# Nanobody variants against a Chloroflexota universal stress protein

The target was a universal stress protein from Chloroflexota, or possibly one domain of it. The site comprised parts of two helices, a loop and the strand following that loop.

Target sequence: MFNKILVGVDGSEHALKAVRFAGELARTCNADLVIVHAYAPIPAGLGEPNLQEAISERLREADEVLQRALQEVGFTPKVVETEALEGSAADVILRVAEVRSVDLIVVGSRGLGALASLLLGSQSQEVIQRATCPVLVVR

Starting nanobody (VHH) sequence: QLQLVESGGGLVQAGGSLRLSCTASGSAVAMGWFRQGPGKEREFVAYIVIKDGSTYYADSVKGRFTISRDNAKNTLYLQMNSLKSEDTAVYYCAAAQITDSILRTVWGKGTRVTVSS

A model of the two together, with the target as the first chain:
């Protein structure tokens, strides 16, 4: 069914729920999985050493998010890779999806509890609008 | 490199029990069992998270199989009860390792379980 699955994470419980579901799909489909995190752009105008400190902090935080996601994904029969890139979540997810030729994108959502209207976060909405492969939203 | 050594496979009659063992030569974040039946894809059976001992099972084995681990011996067990002919498969021990922000699964060589009617 699917051969390469991407899941986006930001450290929220919604994102970890999406990771667990993507792991289950990867186990079931015998698929590769990539876990992607977007970190905030570095503020313009920082000089050294503040620029290097900001970069190091972003990467440390990204590593913590990705390490937690790796621990939550469970077992898969194939490799699980991680990527952390600077940018908006939607841009990073879509860029990595294209570069790695994924055939499914998994994202979390914000639930409103409303029956018919599910308000998605703006980044999840943008992924759905711009993706060229199926997108699975985990509530 | 983590190495996994399975044992305990064999021939058993339907309704019977069998216990598989897997000894690991190093550490992992999770360990588990997969199986591959004749003409089928390898499928998930059960795993245990090393950090907190949480266990997870495929629906097809829930209630009949129990995964456990002896930390002192670094050994993973799969107790298989109420065996059915559809449980016939090669059972693979697996361990998930995180290295350089990549999760890789290390596989054992497998041990054959045959359930006869």

All structures and binding effects here were inferred by computation, not observed in experiments. Numbering is sequential along each chain and follows no antibody scheme. Each variant was made from, and compared with, the best nanobody so far, called the incumbent.

## 1. Thr105Ile

Thr105Ile, late in the binder's CDR3, ranked worse than the starting design. Neither molecule could be placed reliably on the target, so there were no contacts to explain the difference. The starting design remained the incumbent.

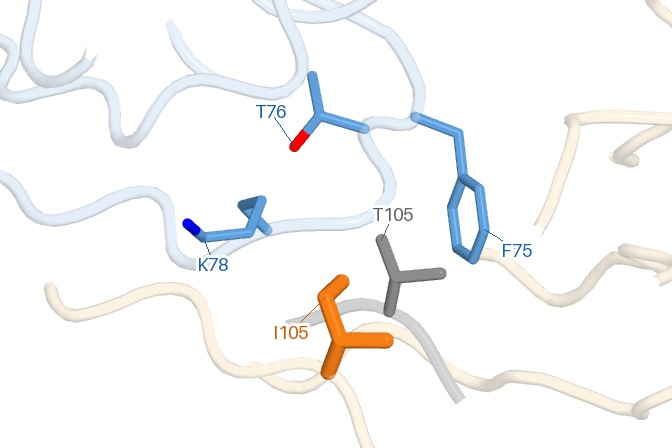
Thr105Ile, with the old side chain in gray, the new one in orange, and target Phe75, Thr76 and Lys78 in blue. Dashes in these pictures mark polar contacts in a single prediction; the text counts only contacts that most of the models share.

## 2. Thr105Pro

Thr105Pro was predicted to bind far more tightly and became the incumbent. The nanobody now had a well-defined pose, with Pro105 resting against target Pro77, Lys78 and Val79. Proline restricts the backbone in a way that threonine and isoleucine do not, and it may have shaped CDR3 to fit this loop.

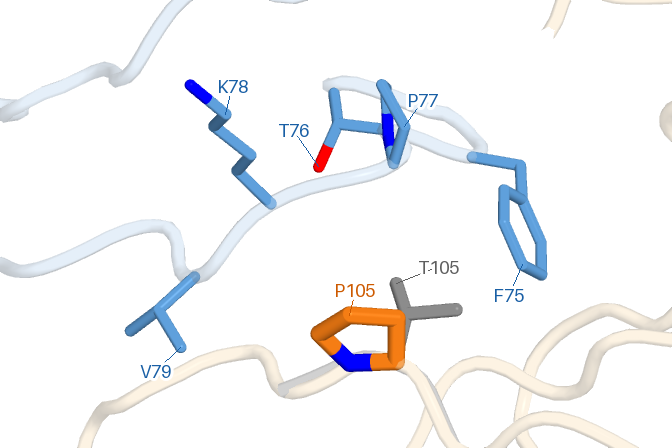
Thr105Pro with target Phe75, Thr76, Pro77, Lys78 and Val79.

## 3. Tyr47Leu

Tyr47Leu, at the approach to CDR2, gave a poorer predicted binder and was dropped. The tyrosine had lain against target Arg27, Gly74 and Phe75, whereas leucine reached only Phe75. New contacts elsewhere, from binder Ala30 to target Gly74 and binder Trp107 to target Phe75, apparently did not make up for the broad aromatic ring.

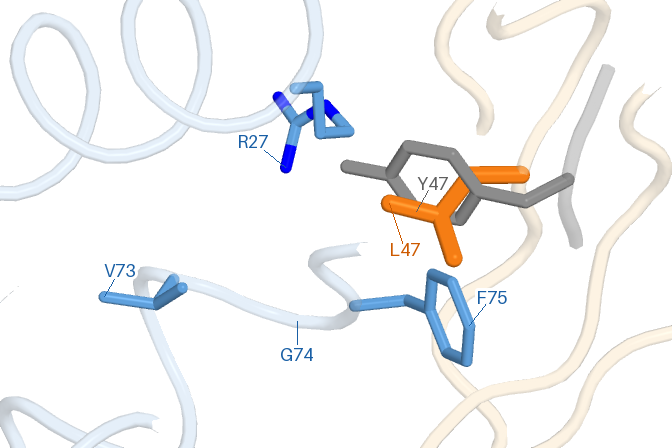
Tyr47Leu with target Arg27, Val73, Gly74 and Phe75.

## 4. Gly32Phe

Gly32Phe, in the strand after CDR1, was predicted to be severely damaging and was discarded. The glycine had only grazed target Phe75, and with phenylalanine there was no convincing placement of the binder. Glycine probably mattered for the space it left for the target's ring.

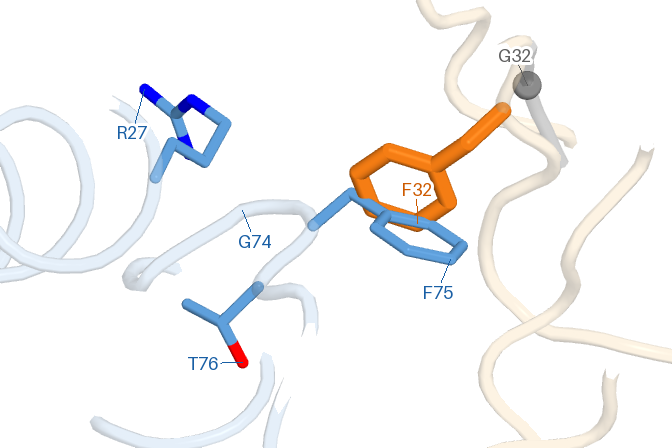
Gly32Phe laid onto the incumbent's pose, with target Arg27, Gly74, Phe75 and Thr76.

## 5. Met31Val/Gly32Asp/Ser101Thr/Ile102Val

Met31Val/Gly32Asp/Ser101Thr/Ile102Val ranked far worse, leaving the incumbent in place. Binder Met31 and Gly32 had brushed target Phe75, and binder Ile102 had lightly touched target Leu70, Val79 and Val80. In CDR3, Ser101 had hydrogen-bonded to target Asp63 and Gln67 and, through its backbone, to Thr82. The variant had no reliable pose. A charge beside Phe75 was a plausible cause, although this variant could not separate the substitutions.

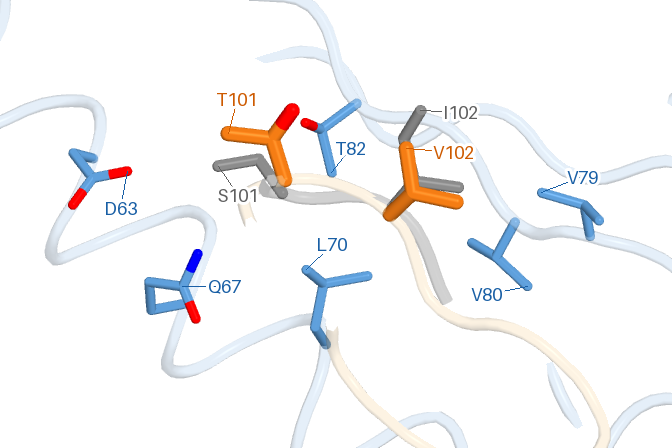
Ser101Thr and Ile102Val with target Asp63, Gln67, Leu70, Val79, Val80 and Thr82.

## 6. Tyr47His/Ala96Phe/Ile102Glu/Arg104Trp

Tyr47His/Ala96Phe/Ile102Glu/Arg104Trp was far inferior by the score and was set aside. In the incumbent, Tyr47 had covered target Arg27, Gly74 and Phe75, and Ala96 had also met Phe75, while Ile102 and Arg104 made only marginal contact. No dependable complex emerged afterwards. A smaller ring at 47 or crowding at 96 could have disturbed the fit, but neither was tested alone.

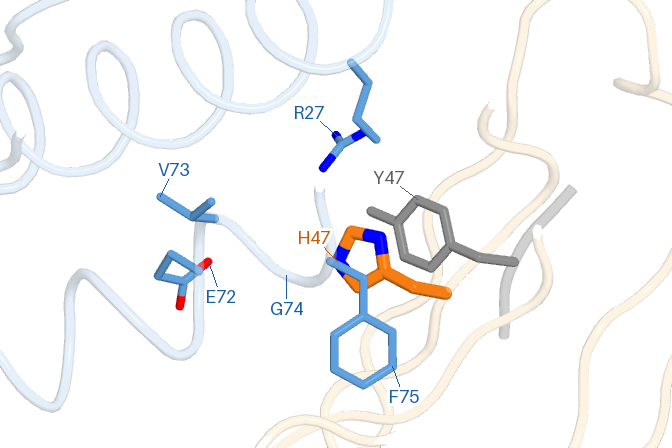
Tyr47His with target Arg27, Glu72, Val73, Gly74 and Phe75.

## 7. Ala96Asn

Ala96Asn, early in CDR3, was predicted to be advantageous and joined Pro105 in the incumbent. Asparagine kept alanine's contact with target Phe75 and added a hydrogen bond to the backbone of target Thr76. Binder Phe44 also settled against Phe75. Loops often leave backbone groups available for pairing, and the small, neutral amide seemed able to use one without displacing the aromatic ring.

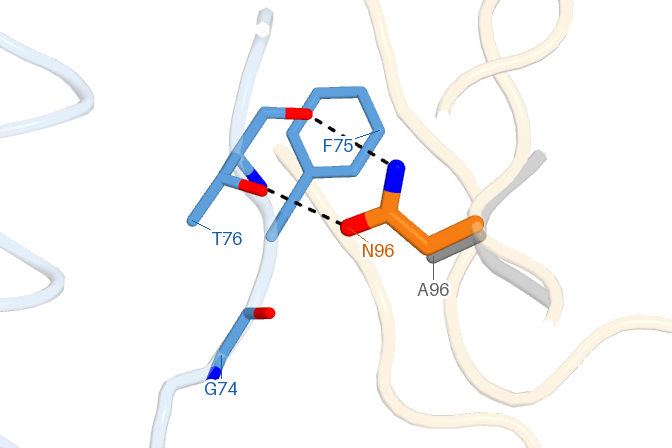
Ala96Asn with target Gly74, Phe75 and Thr76.

## 8. Gly32Asp

With Gly32Asp alone, the nanobody was predicted to bind far more weakly, and the incumbent stood. Glycine's glancing contact with target Phe75 gave way to a complex that could not be modelled with confidence. This substitution might therefore have sufficed to explain variant 5. Since both an aromatic and an acidic side chain fared badly, lack of room was the simplest reading, perhaps compounded here by burial of a charge.

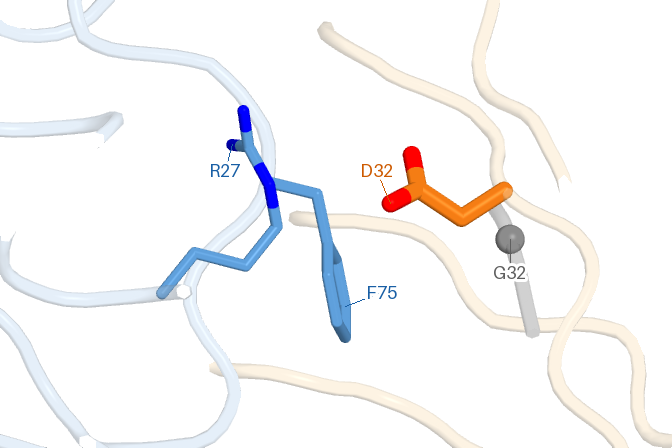
Gly32Asp with target Arg27 and Phe75.

## 9. Tyr47Trp/Ala94Lys/Asn96Ala/Ile102Leu

Tyr47Trp/Ala94Lys/Asn96Ala/Ile102Leu was a much poorer predicted binder and was not kept. Binder Tyr47, Ala94 and Asn96 had all pressed against target Phe75, with Ile102 on the fringe of the interface, and the variant found no trustworthy pose. Reverting position 96 removed the amide that bonded to target Thr76, but alanine there had supported a pose before. The bulk of tryptophan or the long, charged lysine seemed a likelier cause.

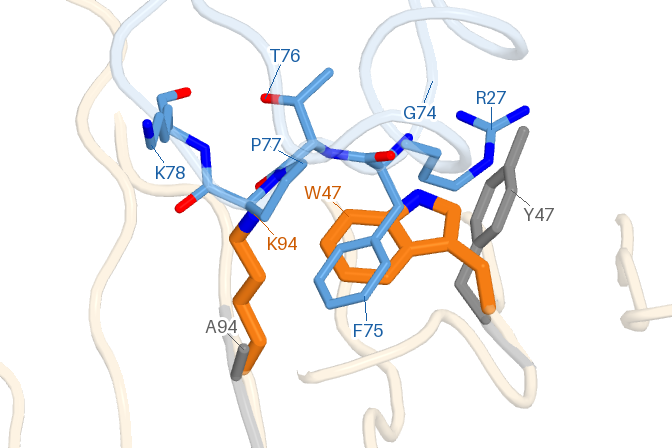
Tyr47Trp and Ala94Lys laid onto the incumbent's pose, with target Arg27, Gly74, Phe75, Thr76, Pro77 and Lys78.

## 10. Ser101Leu

Ser101Leu, in the middle of CDR3, ranked better and was carried forward. Serine's hydrogen bond to target Gln67 disappeared, but leucine lay along the target helix against Asp63, Leu66, Gln67 and Leu70. The backbone hydrogen bond to target Thr82 survived. Covering the helix's nonpolar face was probably worth more than a polar contact that water could replace.

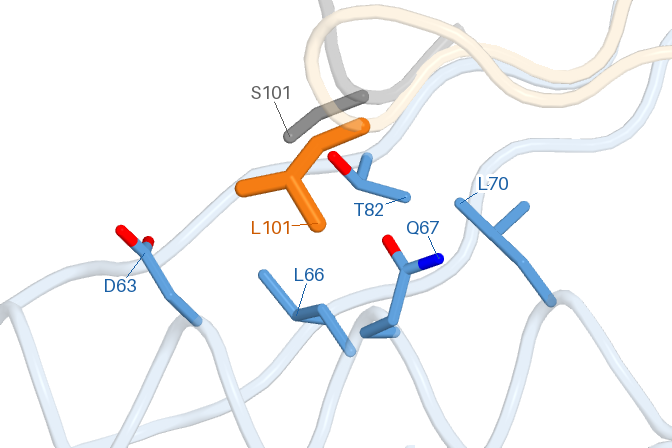
Ser101Leu with target Asp63, Leu66, Gln67, Leu70 and Thr82.

## 11. Val29Ile/Ala30Ser/Asp52Asn/Asn96Asp

Val29Ile/Ala30Ser/Asp52Asn/Asn96Asp was predicted to bind more weakly and was rejected. Binder Asp96 still met target Phe75 but lost the hydrogen bond to the Thr76 backbone, perhaps because a carboxylate cannot donate one. Ser30 only skimmed Phe75, where alanine had packed. Position 29 stayed in faint contact with target Gln71, and position 52 had no steady partner either way. Binder Phe44 and Leu103 also lost their packing against target Phe75 and Val73, respectively. The losses clustered around the target loop, though no single substitution could be blamed.

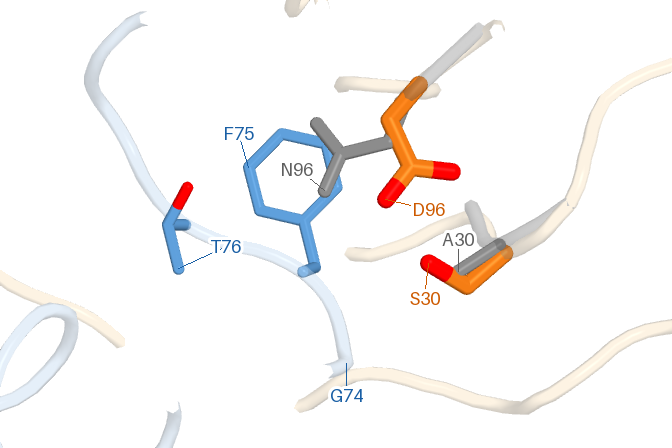
Asn96Asp and Ala30Ser with target Gly74, Phe75 and Thr76.

## 12. Ala28Ser/Val29Ile/Val49Ile/Gln97Glu

By the score, Ala28Ser/Val29Ile/Val49Ile/Gln97Glu was inferior, so the incumbent was retained. Binder positions 28 and 97 made no lasting contact before or after. Ile29 grazed target Leu70 as well as Gln71, and Ile49 just reached target Gly74. Elsewhere, binder Tyr47 gained a hydrogen bond to target Arg27, binder Leu103 exchanged target Val73 for Leu70, and binder Phe44 lost its packing against Phe75. These mixed changes did not clearly explain the result.

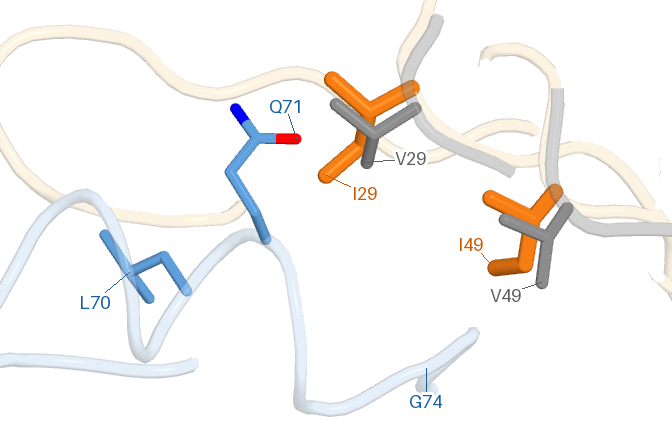
Val29Ile and Val49Ile with target Leu70, Gln71 and Gly74.

## 13. Ala30Thr/Asn96Pro/Leu103Trp/Pro105Leu

Ala30Thr/Asn96Pro/Leu103Trp/Pro105Leu produced a better predicted binder, and all four substitutions entered the incumbent. Binder Leu103 had contacted target Val73 and Val80. Tryptophan kept these contacts and the main-chain pairing with Val80, spread across Leu70, Gly74, Phe75 and Thr76, and hydrogen-bonded to the Leu70 backbone. An indole suits such a surface by combining a wide nonpolar face with an NH donor.

Binder Thr30 traded alanine's contact with target Phe75 for packing against Gly74 and a hydrogen bond to its backbone. Leu105 lay against target Phe75 and Thr76, away from proline's former partners, while Pro96 gave up asparagine's contacts and scarcely reached Gly74. Binder Tyr47 gained packing and a hydrogen bond with target Glu24, binder Arg104 settled on target Val79, and binder Trp107 left target Pro77. The gains apparently outweighed the losses, but the credit belonged to the set as a whole.

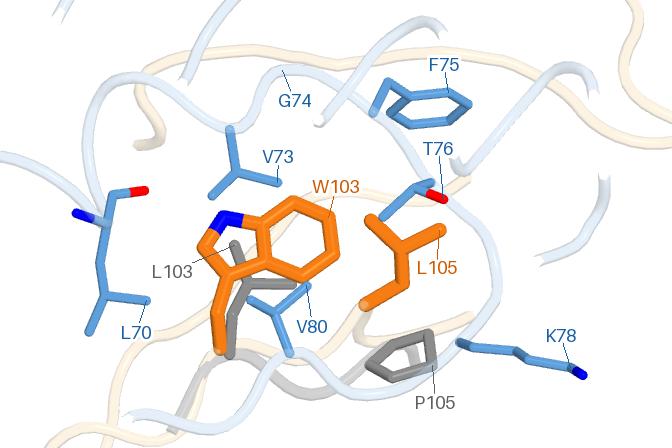
Leu103Trp and Pro105Leu with target Leu70, Val73, Gly74, Phe75, Thr76, Lys78 and Val80.

## 14. Thr30Tyr/Tyr56Lys/Ile98Gln/Leu101Tyr

Thr30Tyr/Tyr56Lys/Ile98Gln/Leu101Tyr was predicted to be highly damaging and went no further. Binder Ile98 and Leu101 had both covered target Leu70, Thr30 had bonded to the target's Gly74 backbone, and Tyr56 had hardly touched target Glu24. The variant's placement was uncertain. The new tyrosines may have been too large, or glutamine too polar for the helix face, but their effects could not be disentangled.

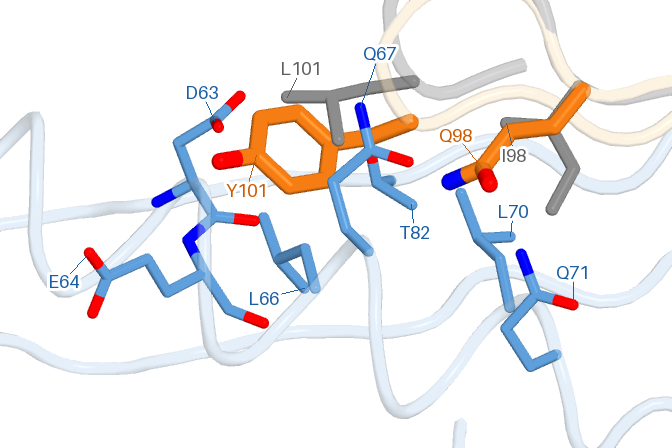
Leu101Tyr and Ile98Gln laid onto the incumbent's pose, with target Asp63, Glu64, Leu66, Gln67, Leu70, Gln71 and Thr82.

## 15. Tyr47Pro

Tyr47Pro ranked far worse and was not adopted. Tyrosine had hydrogen-bonded to target Glu24 and rested against Glu24, Gly74 and Phe75, and no credible pose remained without it. Like leucine earlier, proline removed the aromatic ring. It also removed a backbone NH and may have distorted the binder's strand, which would fit the larger penalty.

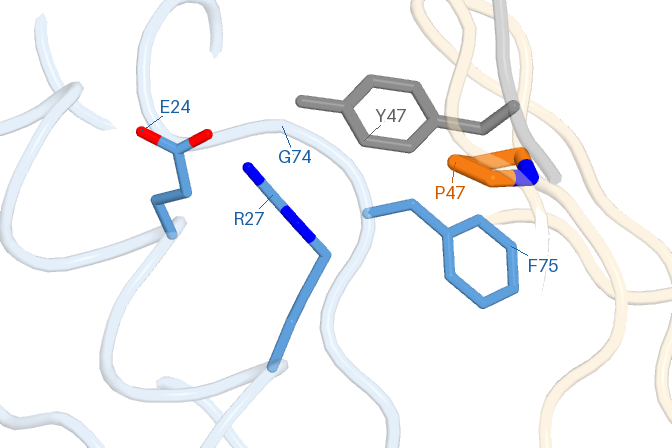
Tyr47Pro with target Glu24, Arg27, Gly74 and Phe75.

## What the predictions favored

The best design was variant 13, which ranked far better than the start and had a confidently predicted interface. It differed from the start by Ala30Thr/Ala96Pro/Ser101Leu/Leu103Trp/Thr105Leu.

Final sequence: QLQLVESGGGLVQAGGSLRLSCTASGSAVTMGWFRQGPGKEREFVAYIVIKDGSTYYADSVKGRFTISRDNAKNTLYLQMNSLKSEDTAVYYCAAPQITDLIWRLVWGKGTRVTVSS

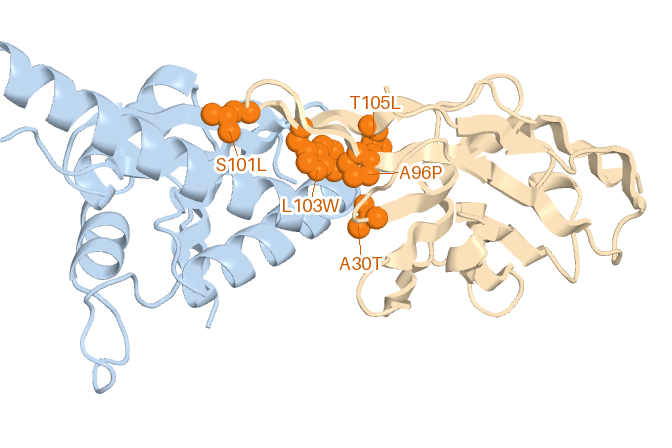
The whole final complex, with the target in pale blue, the binder in pale orange and side chains that differ from the start as orange spheres.

The predictions favored a largely nonpolar enclosure for target Phe75, built from binder Phe34, Phe44, Tyr47, Ala94, Trp103 and Leu105, with Gly32 apparently leaving room for the ring. Along the target helix they favored aliphatic side chains, with Ile98 and Leu101 covering Leu70. Hydrogen bonds ran from the binder's main chain at 101 and 103 to the target strand, from Thr30 and Trp103 to the target backbone, and from Tyr47 to target Glu24.

Positions 96 and 105 allowed more than one solution. Asn96 and Pro105 each improved the ranking as single substitutions, whereas Pro96 and Leu105 were favored only in a set with Thr30 and Trp103.

The predictions argued most clearly against adding a bulky or charged side chain at 32 and against replacing Tyr47 with leucine or proline. More tentatively, since the evidence came from combined substitutions, they disfavored charges at 94 or 96 beside target Phe75, and polar or oversized replacements at 98 and 101.